# Varying a minibinder against a Nudix hydrolase domain-containing protein

The binder covered one helix of its target, a Nudix hydrolase domain-containing protein, together with the surrounding loops. This surface combined exposed nonpolar side chains with several acidic ones. All structures and outcomes described here were computed, and none was measured.

Target sequence: MIAERRKWVVAWVIPKNHSAICIDDDDACWLMVRHHERGWELPGGWVEDGENSSMAALREVYEETGLLGTAVDVAIDLAEGGGDVVLVVTDDDSNPFPWPSNDDKIDEVGWCLKPPNPLAWSLDELRQFSNHDWRV

Starting minibinder, 84 residues: HKTKEELEKEQKEYFGQILTAAAIILSYYYRKVKTPEEAKKKAERMLDNIKEIKEAHPELLTDENYNALVAFVDGWYEKSLEKL

The binder's first helix laid A21, I24 and I25 against target L68, M55 and Y62, respectively, and its second helix also met target Y62 and L68. Each design was made from, and compared with, the best so far, called the incumbent.

## Design 1: R45F

Following R45F, the target was predicted to be bound far more weakly than by the incumbent. R45, in the binder's second helix, had rested against target loop residue N102. With an aromatic ring replacing this flexible, charged side chain, the binder could not be placed reliably. The starting design was retained.

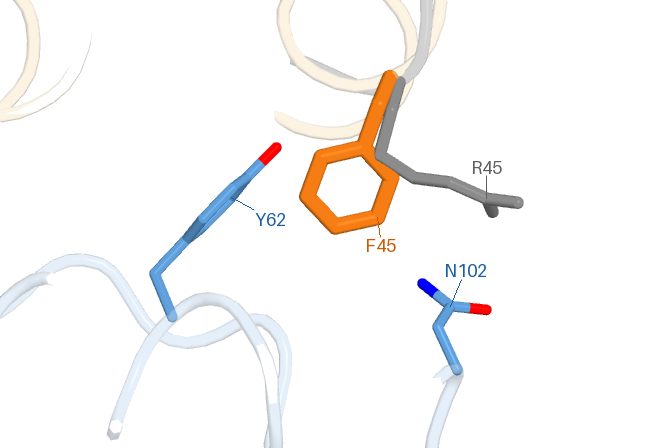
R45F laid onto the earlier pose, with the old side chain gray, the new one orange, and target Y62 and N102 blue. Only one of the repeated predictions is pictured each time, with dashes for its possible hydrogen bonds; only those that persist from model to model count as bonds in the text.

## Design 2: I25V

The model indicated that I25V left the interface about as strong as before. Valine, like isoleucine, packed against target Y62 from the first helix. It is one carbon smaller but also branches at the beta carbon, which may have preserved the fit. The mutation was not carried forward.

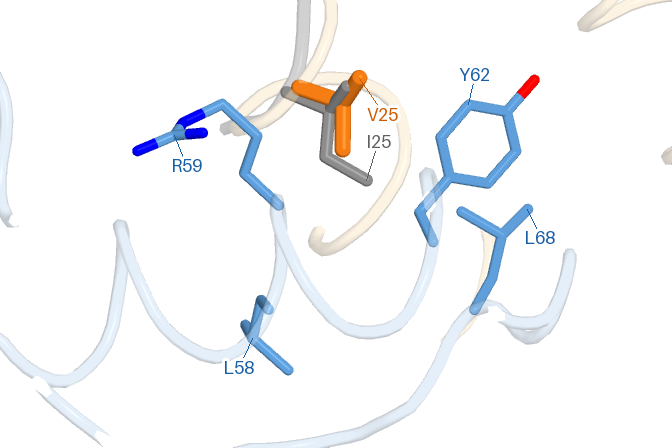
I25V with target L58, R59, Y62 and L68.

## Design 3: N49L

With N49L, the binder was expected to bind far less tightly. This second-helix asparagine had hydrogen-bonded to target Y62 and the backbone of target G66. Leucine lay against target Y62 and L68 but could form neither bond. Binder R45 gained packing and a backbone hydrogen bond at target Y62, apparently too little to offset the lost polar contacts.

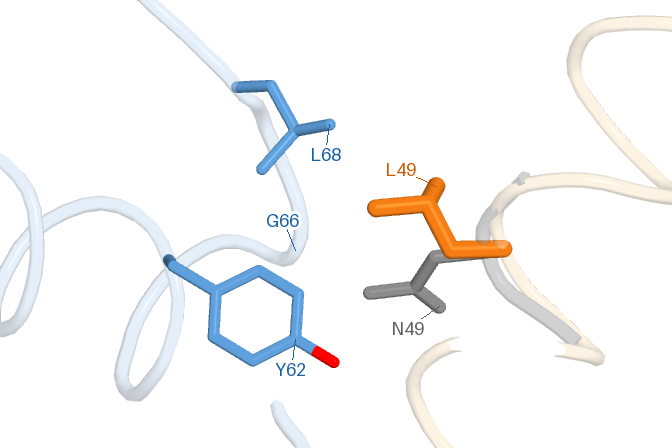
N49L with target Y62, G66 and L68.

## Design 4: R45W

In the R45W variant, the computed interaction was greatly weakened. Arginine's contact with target N102 gave way to an uncertain binding arrangement. Tryptophan is large, but its rigid, uncharged rings appeared no more able than phenylalanine to stand in for arginine.

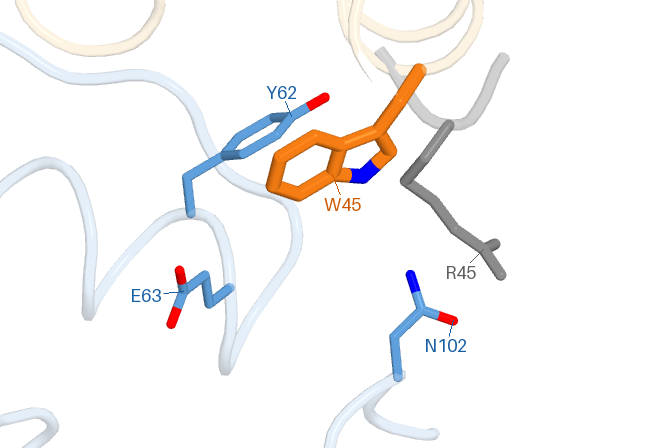
R45W with target Y62, E63 and N102.

## Design 5: Y28R

Introducing Y28R gave much looser predicted binding. The first-helix tyrosine had packed against target E48, E51 and R59, whereas the variant had no dependable pose. Although the glutamates might seem to invite arginine, losing the broad ring or placing a positive charge near target R59 may have outweighed any attraction.

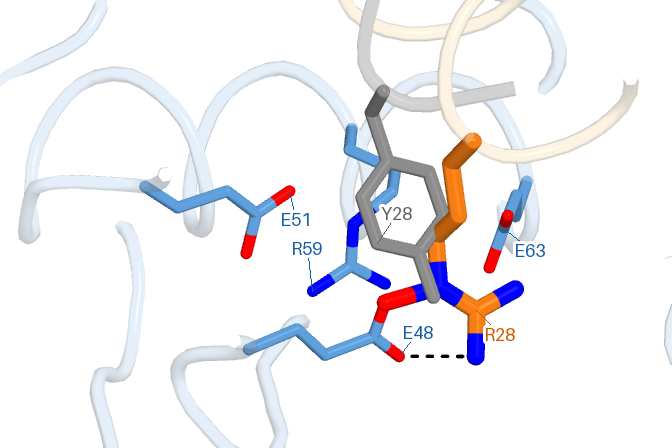
Y28R with target E48, E51, R59 and E63.

## Design 6: I25N

Benchmarked against the incumbent, I25N ranked far lower for predicted binding. The model no longer settled on a convincing complex. Isoleucine had offered target Y62 a nonpolar surface, and burying an amide there would probably cost hydrogen bonds to water without replacing them.

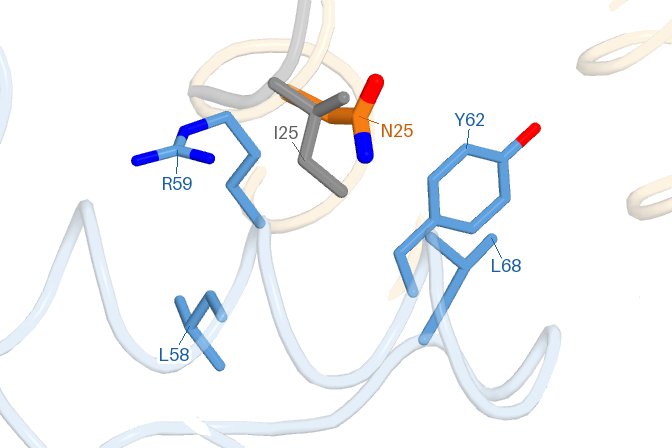
I25N laid onto the earlier pose, with target L58, R59, Y62 and L68.

## Design 7: I25L

After I25L, the target was expected to be held far less well. Isoleucine's packing on target Y62 was replaced by no trustworthy pose. Leucine is similarly hydrophobic but branches one carbon farther out. Since valine had been tolerated, shape seemed to matter as well as hydrophobicity.

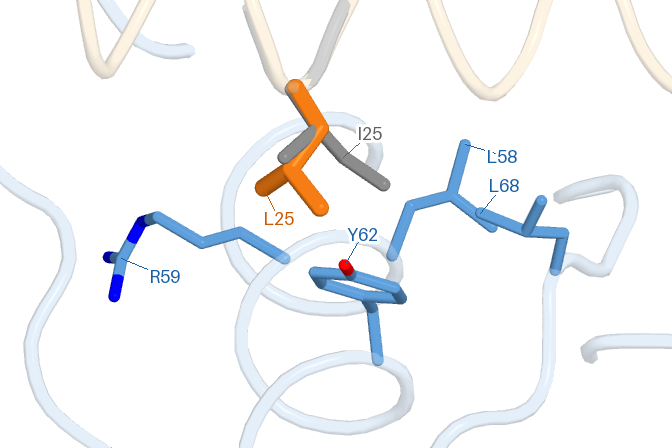
I25L laid onto the earlier pose, with target L58, R59, Y62 and L68.

## Design 8: R45V

According to the model, R45V severely weakened the interface. A small hydrophobic residue left the binder's placement as uncertain as the aromatics had. Together these variants suggested a need for arginine's charge or far-reaching hydrogen bond donors, although its original contact with target N102 did not explain such sensitivity. The starting design remained the incumbent.

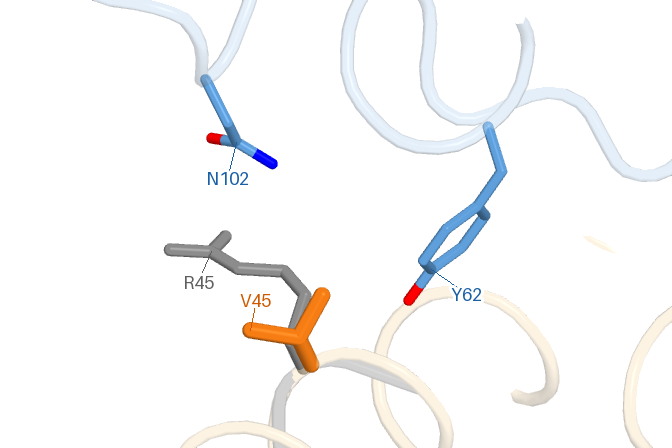
R45V laid onto the earlier pose, with target Y62 and N102.

## Design 9: Y14F and H57K

Following Y14F and H57K, the binder was predicted to bind more tightly. First-helix position 14 lost its hydroxyl while keeping a ring against target D91. At binder loop position 57, lysine only grazed target D91 and D92, as histidine had. A positive charge may have suited this acidic loop, but the contacts showed no clear cause, and neither mutation could be credited alone. Both were carried forward.

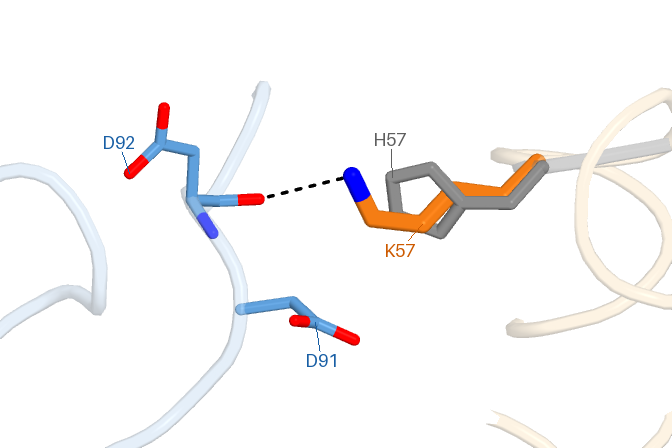
H57K with target D91 and D92.

## Design 10: Y29F

In the Y29F variant, the modelled interaction was weakened. Y29, in the binder's first helix, had hydrogen-bonded to target E63. Phenylalanine packed against target Y62 and E63 but had no hydroxyl to offer the carboxylate, which probably accounted for the decline. Tyrosine was kept.

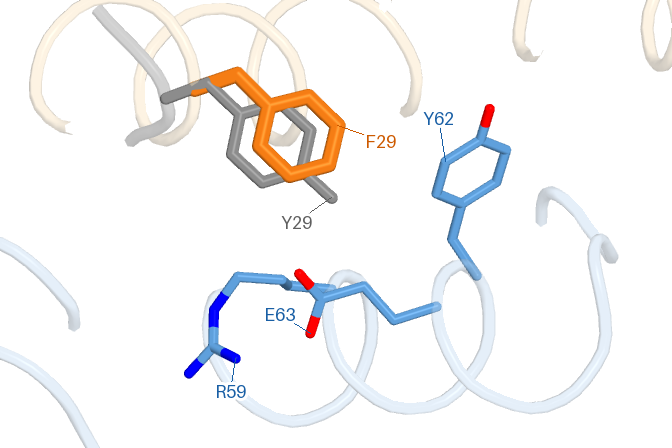
Y29F with target R59, Y62 and E63.

## Design 11: Y29D

When Y29D was introduced, predicted binding became far looser, and no reliable complex emerged. Aspartate removed both the ring and the hydroxyl that had bonded to target E63. Its negative charge may also have repelled that glutamate.

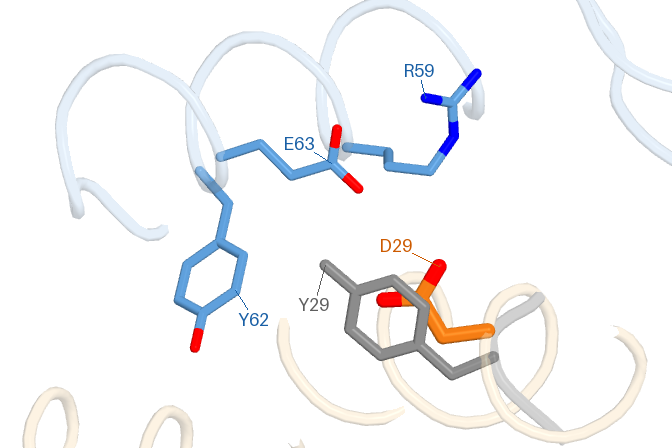
Y29D laid onto the earlier pose, with target R59, Y62 and E63.

## Design 12: M46I and K57S

Compared with the incumbent, the variant carrying M46I and K57S ranked far lower for computed binding. In the second helix, isoleucine kept methionine's packing and main-chain hydrogen bond to target Y62, and binder N49 gained a bond to the same tyrosine. Serine lost lysine's glancing contact with target D91 and D92. These modest changes did not explain so large a drop, nor identify the mutation responsible. Neither was retained.

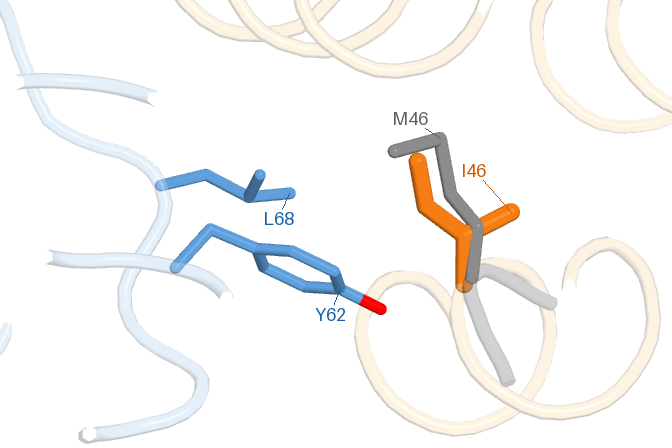
M46I with target Y62 and L68.

## Design 13: N49R

Following N49R, the target was predicted to be bound better than by the incumbent. Arginine preserved asparagine's packing on target Y62 and G66 and its hydrogen bond to the G66 backbone, while adding a salt bridge to target D92. Binder M46 also gained contact with target L68, and binder I53 with target D92.

Unlike leucine, arginine could still donate a hydrogen bond, and its length and charge probably helped by engaging the acidic loop as well. This design became the incumbent.

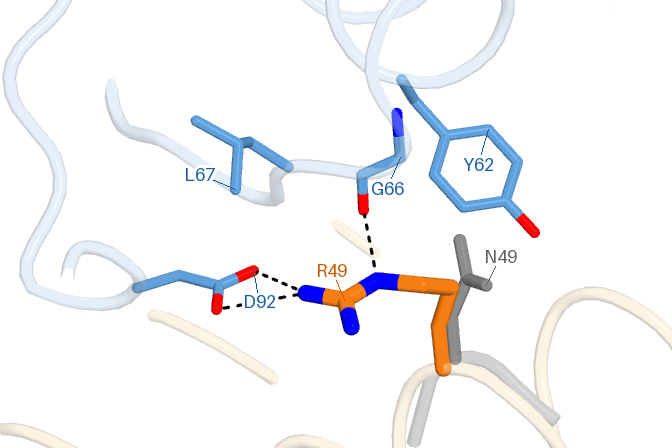
N49R with target Y62, G66, L67 and D92.

## Design 14: Q17R

The model indicated that Q17R strengthened the interface. The first-helix glutamine had hydrogen-bonded to target K16. Arginine instead formed a salt bridge with target D91, which apparently outweighed its closeness to the positive charge of target K16. Meanwhile, binder R49 shifted its packing from target G66 to L68, and binder I53 lost contact with target D92. The mutation was carried forward.

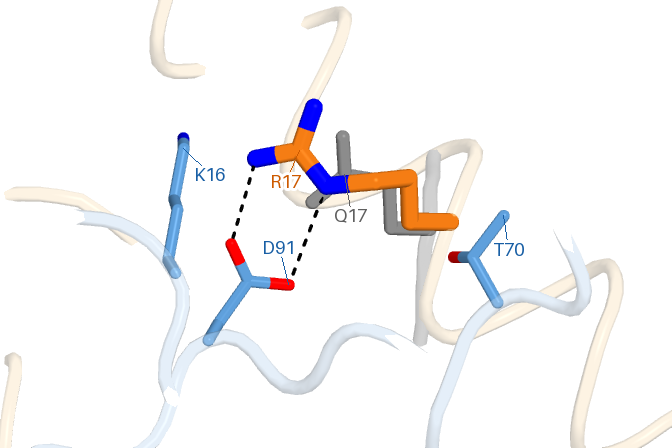
Q17R with target K16, T70 and D91.

## Design 15: Y29F

With Y29F in this new background, the binder was expected to bind less tightly. The ring still lay against target Y62 and E63, but the hydrogen bond to E63 disappeared. Binder R17, I18 and I53 gained packing on target K16, L68 and D92, respectively. Binder R31 lost its packing on target G50, as did binder R49 on target Y62 and L68. A decline in both backgrounds pointed to the hydroxyl's value, and tyrosine stayed.

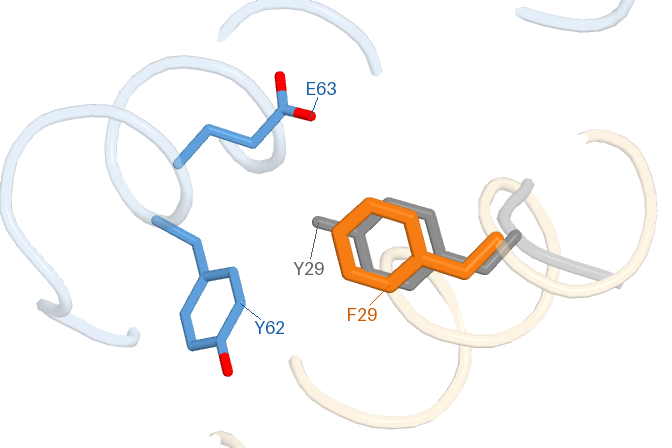
Y29F with target Y62 and E63.

## Design 16: K57Q

In the K57Q variant, predicted binding was roughly preserved. In the incumbent, this loop lysine now formed a salt bridge with target D93. Glutamine exchanged it for hydrogen bonds to target K16 and the backbone of target D91, plausibly an even trade. The incumbent was unchanged.

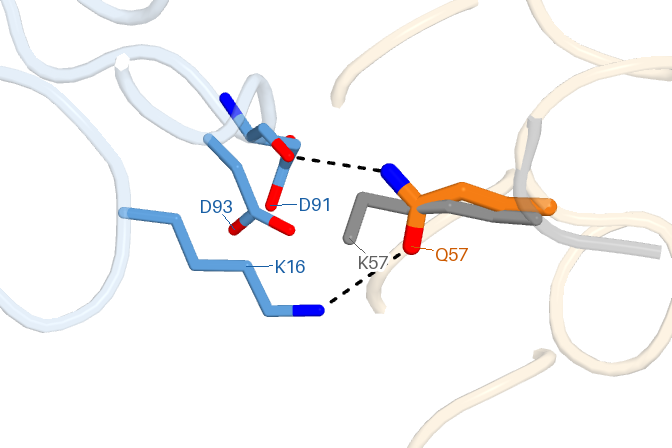
K57Q with target K16, D91 and D93.

## Design 17: R31K and G75E

Introducing R31K and G75E left computed binding about steady. Binder R31, in the first helix, had hydrogen-bonded to the backbone of target D49 and rested on target G50, whereas lysine merely brushed G50. Position 75, in the third helix, made no lasting target contact in either form. The arginine's contacts therefore seemed dispensable, although the mutations could have offset each other. Neither was adopted.

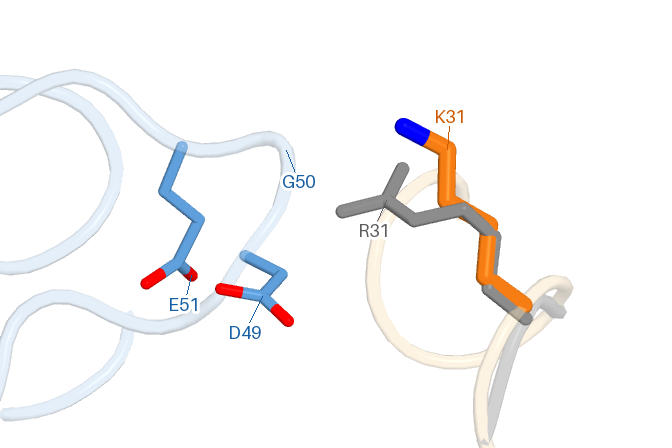
R31K with target D49, G50 and E51.

## The resulting binder and the target's preferences

Design 14 was the best overall. It carried Y14F, Q17R, N49R and H57K, ranked far above the start for predicted binding, and had a confidently modelled interface.

Final sequence: HKTKEELEKEQKEFFGRILTAAAIILSYYYRKVKTPEEAKKKAERMLDRIKEIKEAKPELLTDENYNALVAFVDGWYEKSLEKL

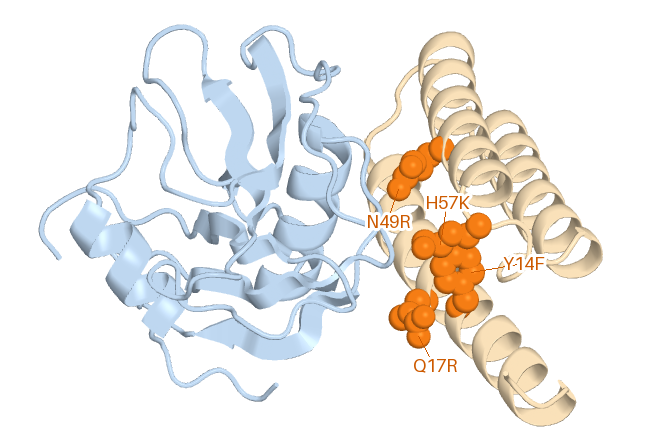
The final complex, with the target pale blue, the binder pale orange, and side chains that differ from the start as orange spheres.

The predictions favored a close fit around target Y62 and E63. On the binder, this meant a beta-branched hydrophobic residue at 25, tyrosine with its hydroxyl at 29, and arginine at 45, which in the final complex hydrogen-bonded to the backbones of both target residues. Binder Y28 supplied a ring against target E48, E51 and R59. Binder A21, I24 and M46 completed the nonpolar packing, though none was varied alone.

Toward the target's acidic loop, the predictions favored long, positive side chains: binder R17 reached target D91, and binder R49 reached target D92 while bonding to the target G66 backbone. Binder F14 and K57 were favored as a pair, and glutamine served about equally at 57.

The binder changes predicted to be worth avoiding were leucine or asparagine at 25, arginine at 28, phenylalanine or aspartate at 29, hydrophobic replacements at 45 or 49, and M46I combined with K57S.